Side-chain replacements in a minibinder against nitrile hydratase subunit beta

Target, nitrile hydratase subunit beta: MDGVHDLAGVQGFGKVPHTVNADIGPTFHAEWEHLPYSLMFAGVAELGAFSVDEVRYVVERMEPRHYMMTPYYERYVIGVATLMVEKGILTQDELESLAGGPFPLSRPSESEGRPAPVETTTFEVGQRVRVRDEYVPGHIRMPAYCRGRVGTISHRTTEKWPFPDAIGHGRNDAGEEPTYHVKFAAEELFGSDTDGGSVVVDLFEGYLEPAA

Starting minibinder, 69 residues: MFADDFGEVRVREMPIKYDGRPSTFVSVQFYSEEDGSLIDSVPYIQRPDDDEPYLPPDDFDNNVWIEPP

Co-folded model of the target and the binder:
């Protein structure tokens, strides 16, 4: 399969995640490993029932211990199953009948999300930016450790993507924005107990403001 | 492409102090078998006192990577 066909139009960097839990012995190449991607593609492309961003958010809504104990591909099975129930494609009773037992799902959303920003600032490579100091109860693609922190633009994407805080909730006001690779000194994010390295984060334009 | 194209997984670690506690910032990086390019990365923070399983960071579902000094 070509990476170009990997749902690239719905994600900021177009890549299909691979499980961290790759066992050096038996590799994770079993035929069922394609199932979560096929279900996600069918839900997005064939049915138009939900977006990839909604899949990302529903996985984020898993109970935290359940999330950590669940292998990577199974998280997406749980996520897609939850969305199918929430969208009315299946009932939970139907799902559990097919599974042959209880099938714990993600928690319901407690947020309606938010629309894309009315206005944003375009940034240039080399420009200093600050991640907006915002606390969002719904879906966001901004790591908490970079909130309010200052970094430097190293790259701006030519592609644009729907704003995650909107499309991850199925909203129609997501617009489109570029993302930026923002380079942060490790001490900016984590303080003086670092190796002096850097962390690069891919951030939507709407999460950023000028620093100087 | 992806089932056949994943050649190498690298785990990069950086010591940090997070929420006042010594911790490790971890970036799990996926490289293309075809040309050695970075395809994706999955970050998280490992705290020294945590038992398994790790608590996922709420915001670590972004492409994030470490560059050494």
């Amino acid at each position: 399969m070509d990476g170009v066909h990997d749902l690239a139009g719905v994600q900021g960097f177009g890549k299909v995640p691979h499980t961290v839990n790759a066992d050096i012995g038996p590799t994770f190449h079993a035929e069922w490993e394609h199932l979560p991607y096929s279900l996600m593609f069918a839900g997005v492309a064939e049915l138009g029932a939900f977006s990839v961003d909604e899949v990302r958010y529903v996985v984020e809504r898993m109970e935290p211990r359940h999330y950590m104990m669940t292998p990577y591909y199974e998280r997406y099975v749980i996520g897609v199953a939850t969305l199918m129930v929430e969208k009315g494609i299946l009932t939970q009773d139907e799902l559990e009948s097919l599974a042959g037992g209880p099938f714990p799902l993600s928690r319901p959303s407690e947020s309606e999300g938010r629309p894309a920003p009315v206005e944003t600032t375009t940034f240039e490579v080399g420009q200093r930016v600050r991640v907006r100091d915002e606390y969002v109860p719904g879906h966001i693609r901004m790591p908490a450790y970079c909130r309010g922190r200052v970094g430097t633009i190293s790259h701006r994407t030519t592609e644009k993507w729907p704003f995650p805080d909107a499309i991850g909730h199925g909203r129609n006001d997501a617009g489109e924005e570029p993302t930026y690779h923002v380079k942060f000194a490790a001490e900016e994010l984590f303080g003086s107990d670092t190796d002096g390295g850097s962390v690069v984060v891919d951030l939507f334009e709407g999460y950023l403001e000028p620093a100087a | 492409m992806f089932a056949d194209d994943f050649g190498e997984v690298r785990v990069r670690e950086m010591p940090i102090k997070y929420d006042g506690r010594p911790s490790t910032f971890v970036s799990v990086q996926f490289y293309s078998e075809e040309d050695g390019s970075l395809i994706d990365s999955v970050p998280y923070i490992q705290r020294p006192d945590d038992d398994e399983p790790y608590l996922p960071p709420d915001d670590f579902d972004n492409n994030v990577w470490i560059e050494p000094p």

The site on the target comprised helical residues from Arg56 to Tyr76, the Arg141 to Tyr145 segment, and a stretch running from His181 past Phe190 to a strand ending at Asp202. All structures and binding effects here were calculated, and only experiments could confirm them. Each candidate was built on and compared with the reference, the best design up to that point.

Met14Ile was predicted to strengthen binding greatly. The starting design had no reliable placement on the target, whereas this candidate docked with Ile14, in its first strand, against target Ala186. Isoleucine is branched and favors strands, so it may have presented a firmer nonpolar surface than flexible methionine. This became the reference.

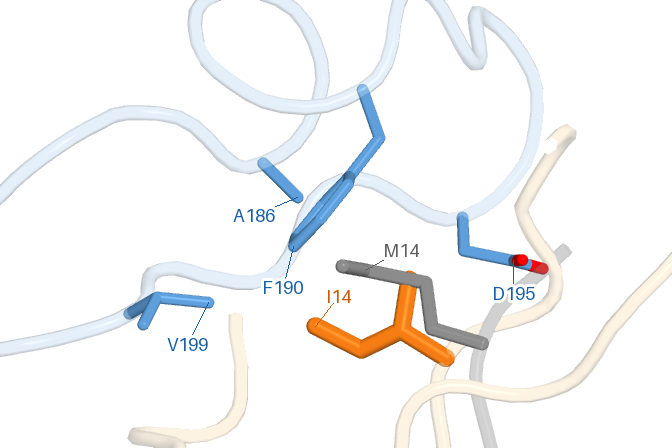
Met14Ile, with the old side chain in gray, the new in orange, and target Ala186, Phe190 and Val199 in blue. Here and below, any dashes link polar atoms that lie close in one sampled model; the description keeps to bonds found in a majority of the models.

Phe2Asp with Asn63Leu left predicted binding about the same, and neither loop replacement was kept. Asp2 hydrogen-bonded to target Trp32, where Phe2 had lacked a steady partner. Leu63 preserved the backbone pairing with target Asp202 but lost asparagine's additional hydrogen bond. The binder's loop also lost contacts with target Tyr67 and Pro143, so gains and losses may have cancelled.

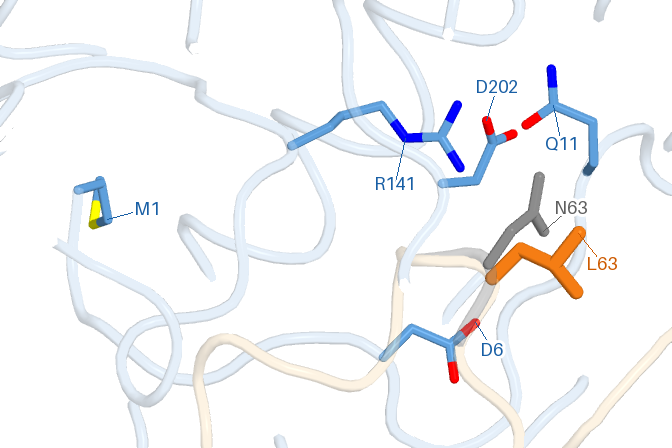
Asn63Leu near target Gln11, Arg141 and Asp202.

For Ser41Ile with Pro53Trp, the predicted effect was strongly negative. Neither original residue had touched the target consistently, yet the candidate could no longer be placed reliably. Added bulk in the third strand or loss of a rigid loop proline might have disturbed the binder's own shape.

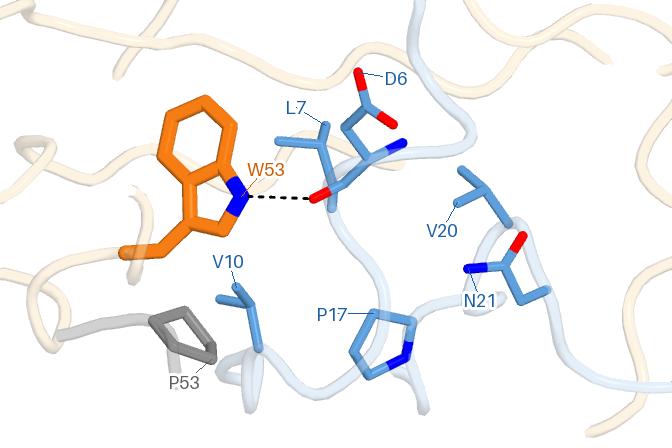
Pro53Trp near target Pro17, Val20 and Asn21.

Pro15Asn with Asp40Glu was predicted to weaken binding. Pro15, in the first strand, had rested against target Asp195, and Asn15 added hydrogen bonds to it, including one between backbones. However, binder Pro57, Asp59 and Phe60 lost contacts with target Tyr67 and Pro143. Position 40, in the third strand, had no regular partner in either form.

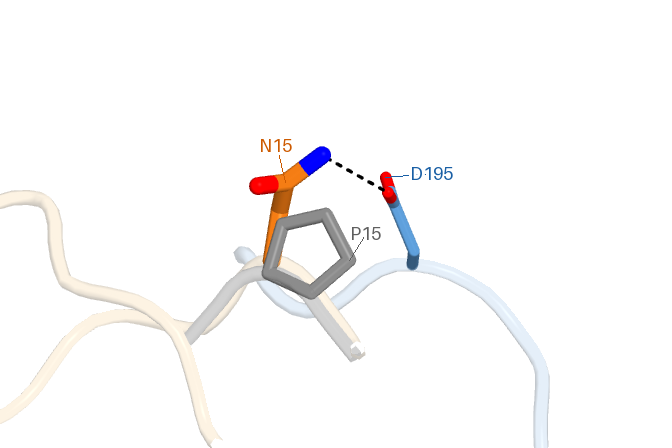
Pro15Asn beside target Asp195.

Pro15Asn alone had an essentially neutral predicted effect and was not adopted. It made the same hydrogen bonds to target Asp195 and gave up the same loop contacts. The comparison implicated Asp40Glu in the preceding decline, at least alongside Asn15, although no contact at position 40 explained why.

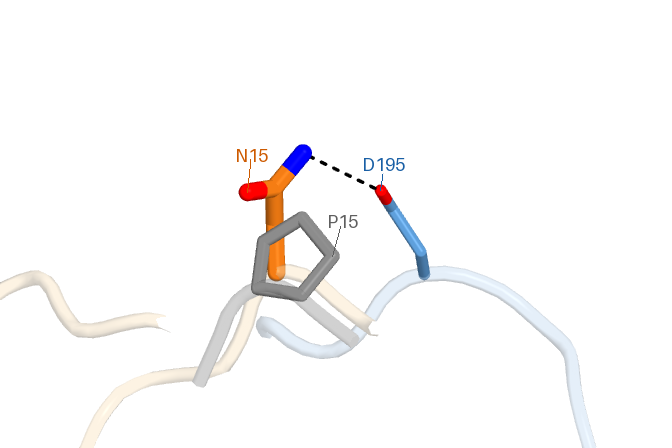
Pro15Asn as a single replacement, with target Asp195.

Ile16Trp with Ser41Met was predicted to weaken binding sharply. Ile16, in the first strand, had lain against target Phe190, while Ser41 had no lasting contact. The candidate lacked a dependable docking arrangement. Tryptophan may have been too large beside the target's ring, but a contribution from Met41 could not be excluded.

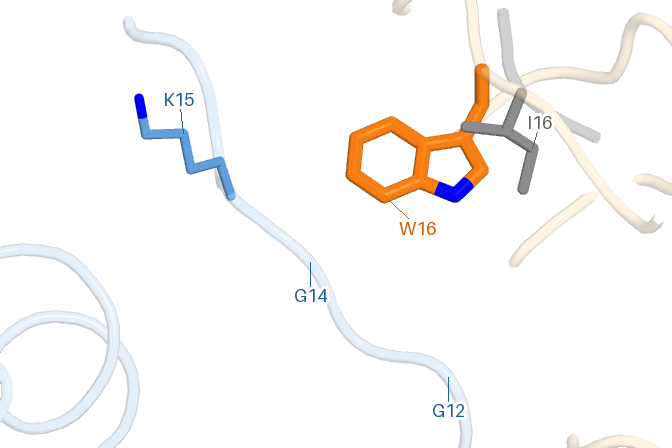
Ile16Trp near target Gly12, Gly14 and Lys15, with the old binder overlaid on the new pose.

The predicted effect of Tyr44Phe with Asp61Ser was probably negative. Binder Asp61 had formed a salt bridge with target Arg56 and a backbone hydrogen bond to Arg141, whereas Ser61 only grazed target His5 and Leu7. The third-strand ring at position 44 moved from target Pro17 to Leu7 and Val16. Losing the charge pair was a plausible cost, though it was not isolated.

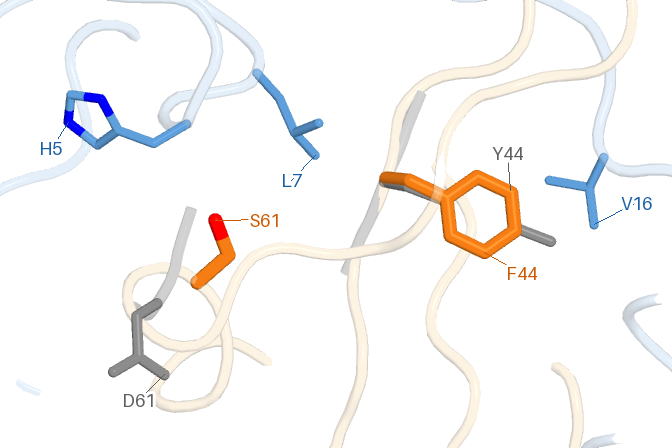
Asp61Ser and Tyr44Phe near target His5, Leu7 and Val16, with the old binder overlaid on the new pose.

Pairing Pro57Leu with Asp61Ser gave a large negative predicted effect. These loop residues had engaged target Tyr67 and Arg56, respectively, and without them no credible placement emerged. Removing proline's rigidity and aspartate's charge together may have left the loop both looser and less anchored.

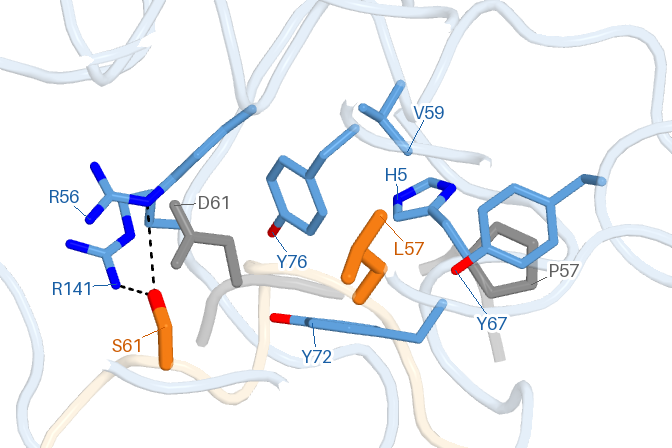
Pro57Leu and Asp61Ser near target Arg56, Tyr67 and Arg141, with the old binder superimposed.

Ile16Trp with Asp51Leu was predicted to weaken binding severely. Ile16 had met target Phe190, loop residue Asp51 had no stable partner, and the altered binder's position was unresolved. Both candidates carrying Trp16 had now behaved alike, suggesting excess bulk there without proving it.

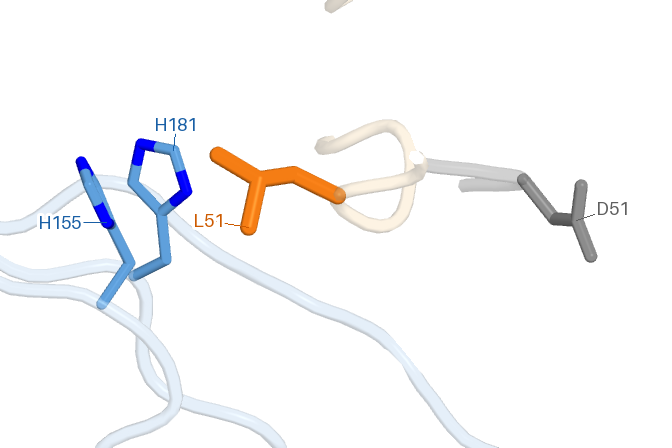
Asp51Leu near target His155 and His181, with the old binder superimposed.

Asp59Trp made little difference to predicted binding. Asp59 had touched target Pro143 and Tyr145. In a shifted pose, Trp59 lay among target Pro36, Tyr37, Met40, Val55, Tyr72 and Tyr76, largely nonpolar surroundings suited to its ring. Lost contacts with target Tyr67 and Arg141 may have offset that gain. The reference still carried only Met14Ile.

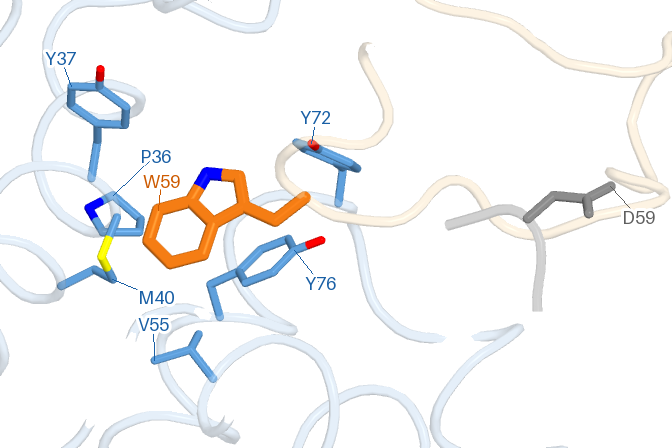
Asp59Trp among target Tyr37, Met40, Tyr72 and Tyr76, with the old binder superimposed.

For Asn62Ile with Asn63Leu, the predicted effect was positive. Ile62 retained asparagine's contacts with target Arg141 and Pro143 and added Met142, a good chemical match for a nonpolar side chain. Leu63 held only the backbone pairing with target Asp202, and binder Ile14 reached target Thr194 as the pose adjusted. The extra packing at position 62 was a reasonable explanation, but Ile62 was not tested alone. Both replacements entered the reference.

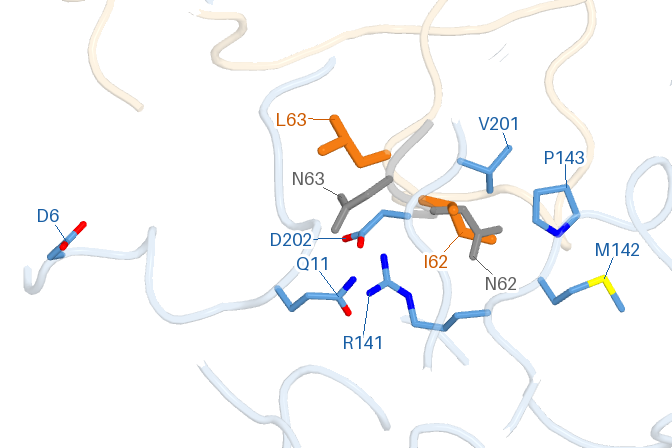
Asn62Ile and Asn63Leu beside target Arg141, Met142, Pro143 and Asp202.

On this reference, Phe2Asp left predicted binding roughly unchanged and was set aside. The previously unengaged position gained a backbone hydrogen bond to target His29. Meanwhile binder Pro57, Asp59 and Phe60 parted from target Tyr67, Pro143 and Val59, apparently an even trade.

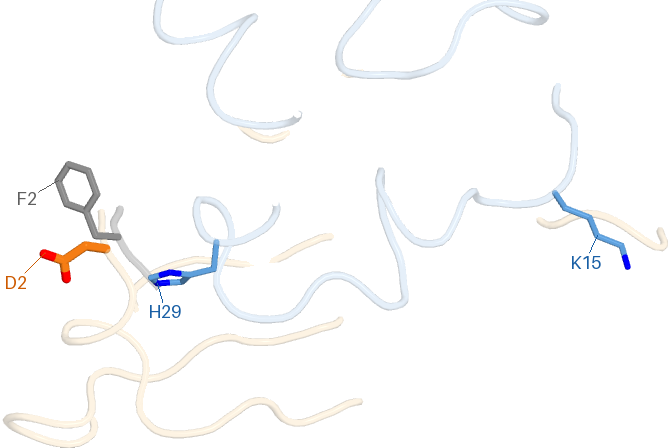
Phe2Asp near target Lys15 and His29.

The predicted effect of Pro56Leu was negligible, so proline stayed. Pro56 had only brushed target Tyr67, while Leu56 settled against target Val16. The accompanying shift cost neighboring loop residues their contacts with target Tyr67 and Pro143, which may have balanced the new packing.

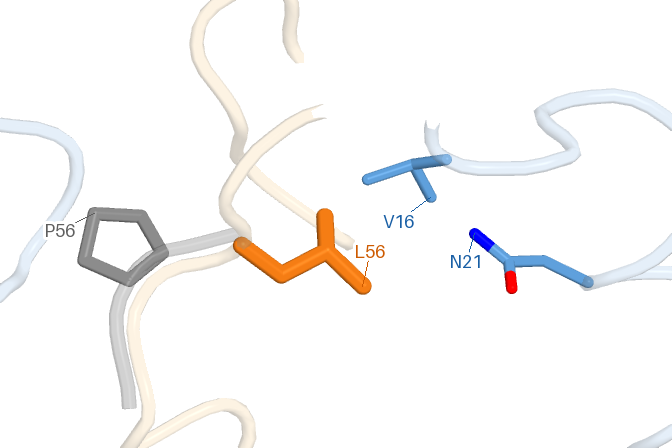
Pro56Leu near target Val16 and Asn21, with the old binder superimposed.

Phe2Asp with Ser41Ala was predicted to strengthen binding, and both were carried forward. The pose shifted, but neither position contacted the target steadily before or after, so contacts did not explain the gain. Because Phe2Asp alone had been neutral on the same reference, the difference pointed to Ala41, at least in the presence of Asp2. A small nonpolar side chain may have suited the binder's own packing around its third strand.

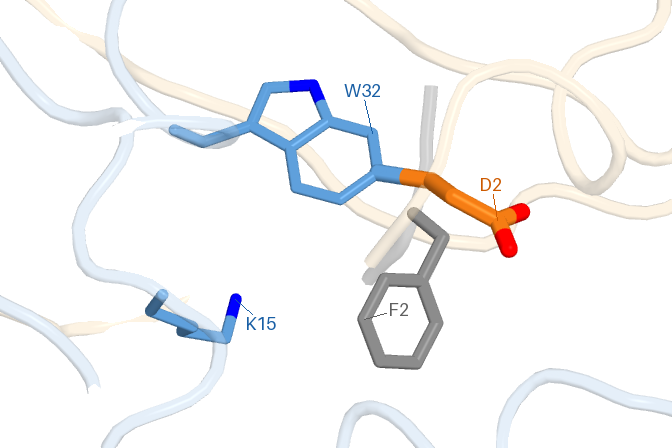
Phe2Asp near target Lys15 and Trp32.

For Val64Leu with Glu67Phe, the predicted effect was strongly negative, and neither was kept. In the binder's fourth strand, Val64 had rested against target Val201, while Glu67 had formed a salt bridge with target Lys183, paired its backbone with Ser198 and touched Val200. The candidate had no trustworthy placement. Phenylalanine cannot supply that charge pair, and leucine favors strands less than valine, so either replacement might have loosened the pairing with the target's strand.

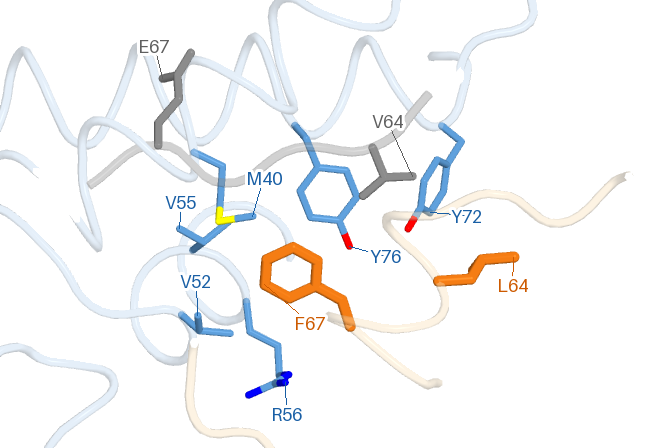
Glu67Phe and Val64Leu near target Met40, Val55, Arg56 and Tyr72, with the old binder superimposed.

The best design overall combined Phe2Asp, Met14Ile, Ser41Ala, Asn62Ile and Asn63Leu. It was predicted to bind far more strongly than the start, with moderate confidence in the modelled interface.

Final sequence: MDADDFGEVRVREIPIKYDGRPSTFVSVQFYSEEDGSLIDAVPYIQRPDDDEPYLPPDDFDILVWIEPP

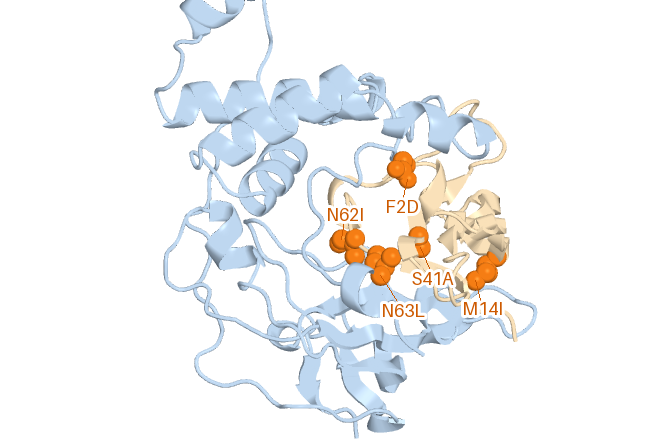
The final complex, with the target in pale blue, the binder in pale orange, and side chains differing from the start as orange spheres.

For this target, the predictions favored medium-sized, branched nonpolar side chains at three binder positions: Ile14 against target Ala186 and Thr194, Ile16 against target Phe190, and Ile62 against target Arg141 to Pro143. In the binder's long loop they favored keeping rigid Pro57 on target Tyr67 and acidic Asp61 paired with target Arg56. Aromatic Phe60, never varied, met target Val59, Tyr72 and Tyr76. In the fourth strand they favored Val64 against target Val201 and acidic Glu67 opposite target Lys183. Backbone hydrogen bonds joined binder Leu63, Trp65 and Glu67 to target Asp202, Val200 and Ser198.

The computed results argued against bulk at binder positions 16 and 41 and against removing the charges at 61 and 67, although each of those warnings rested on paired replacements.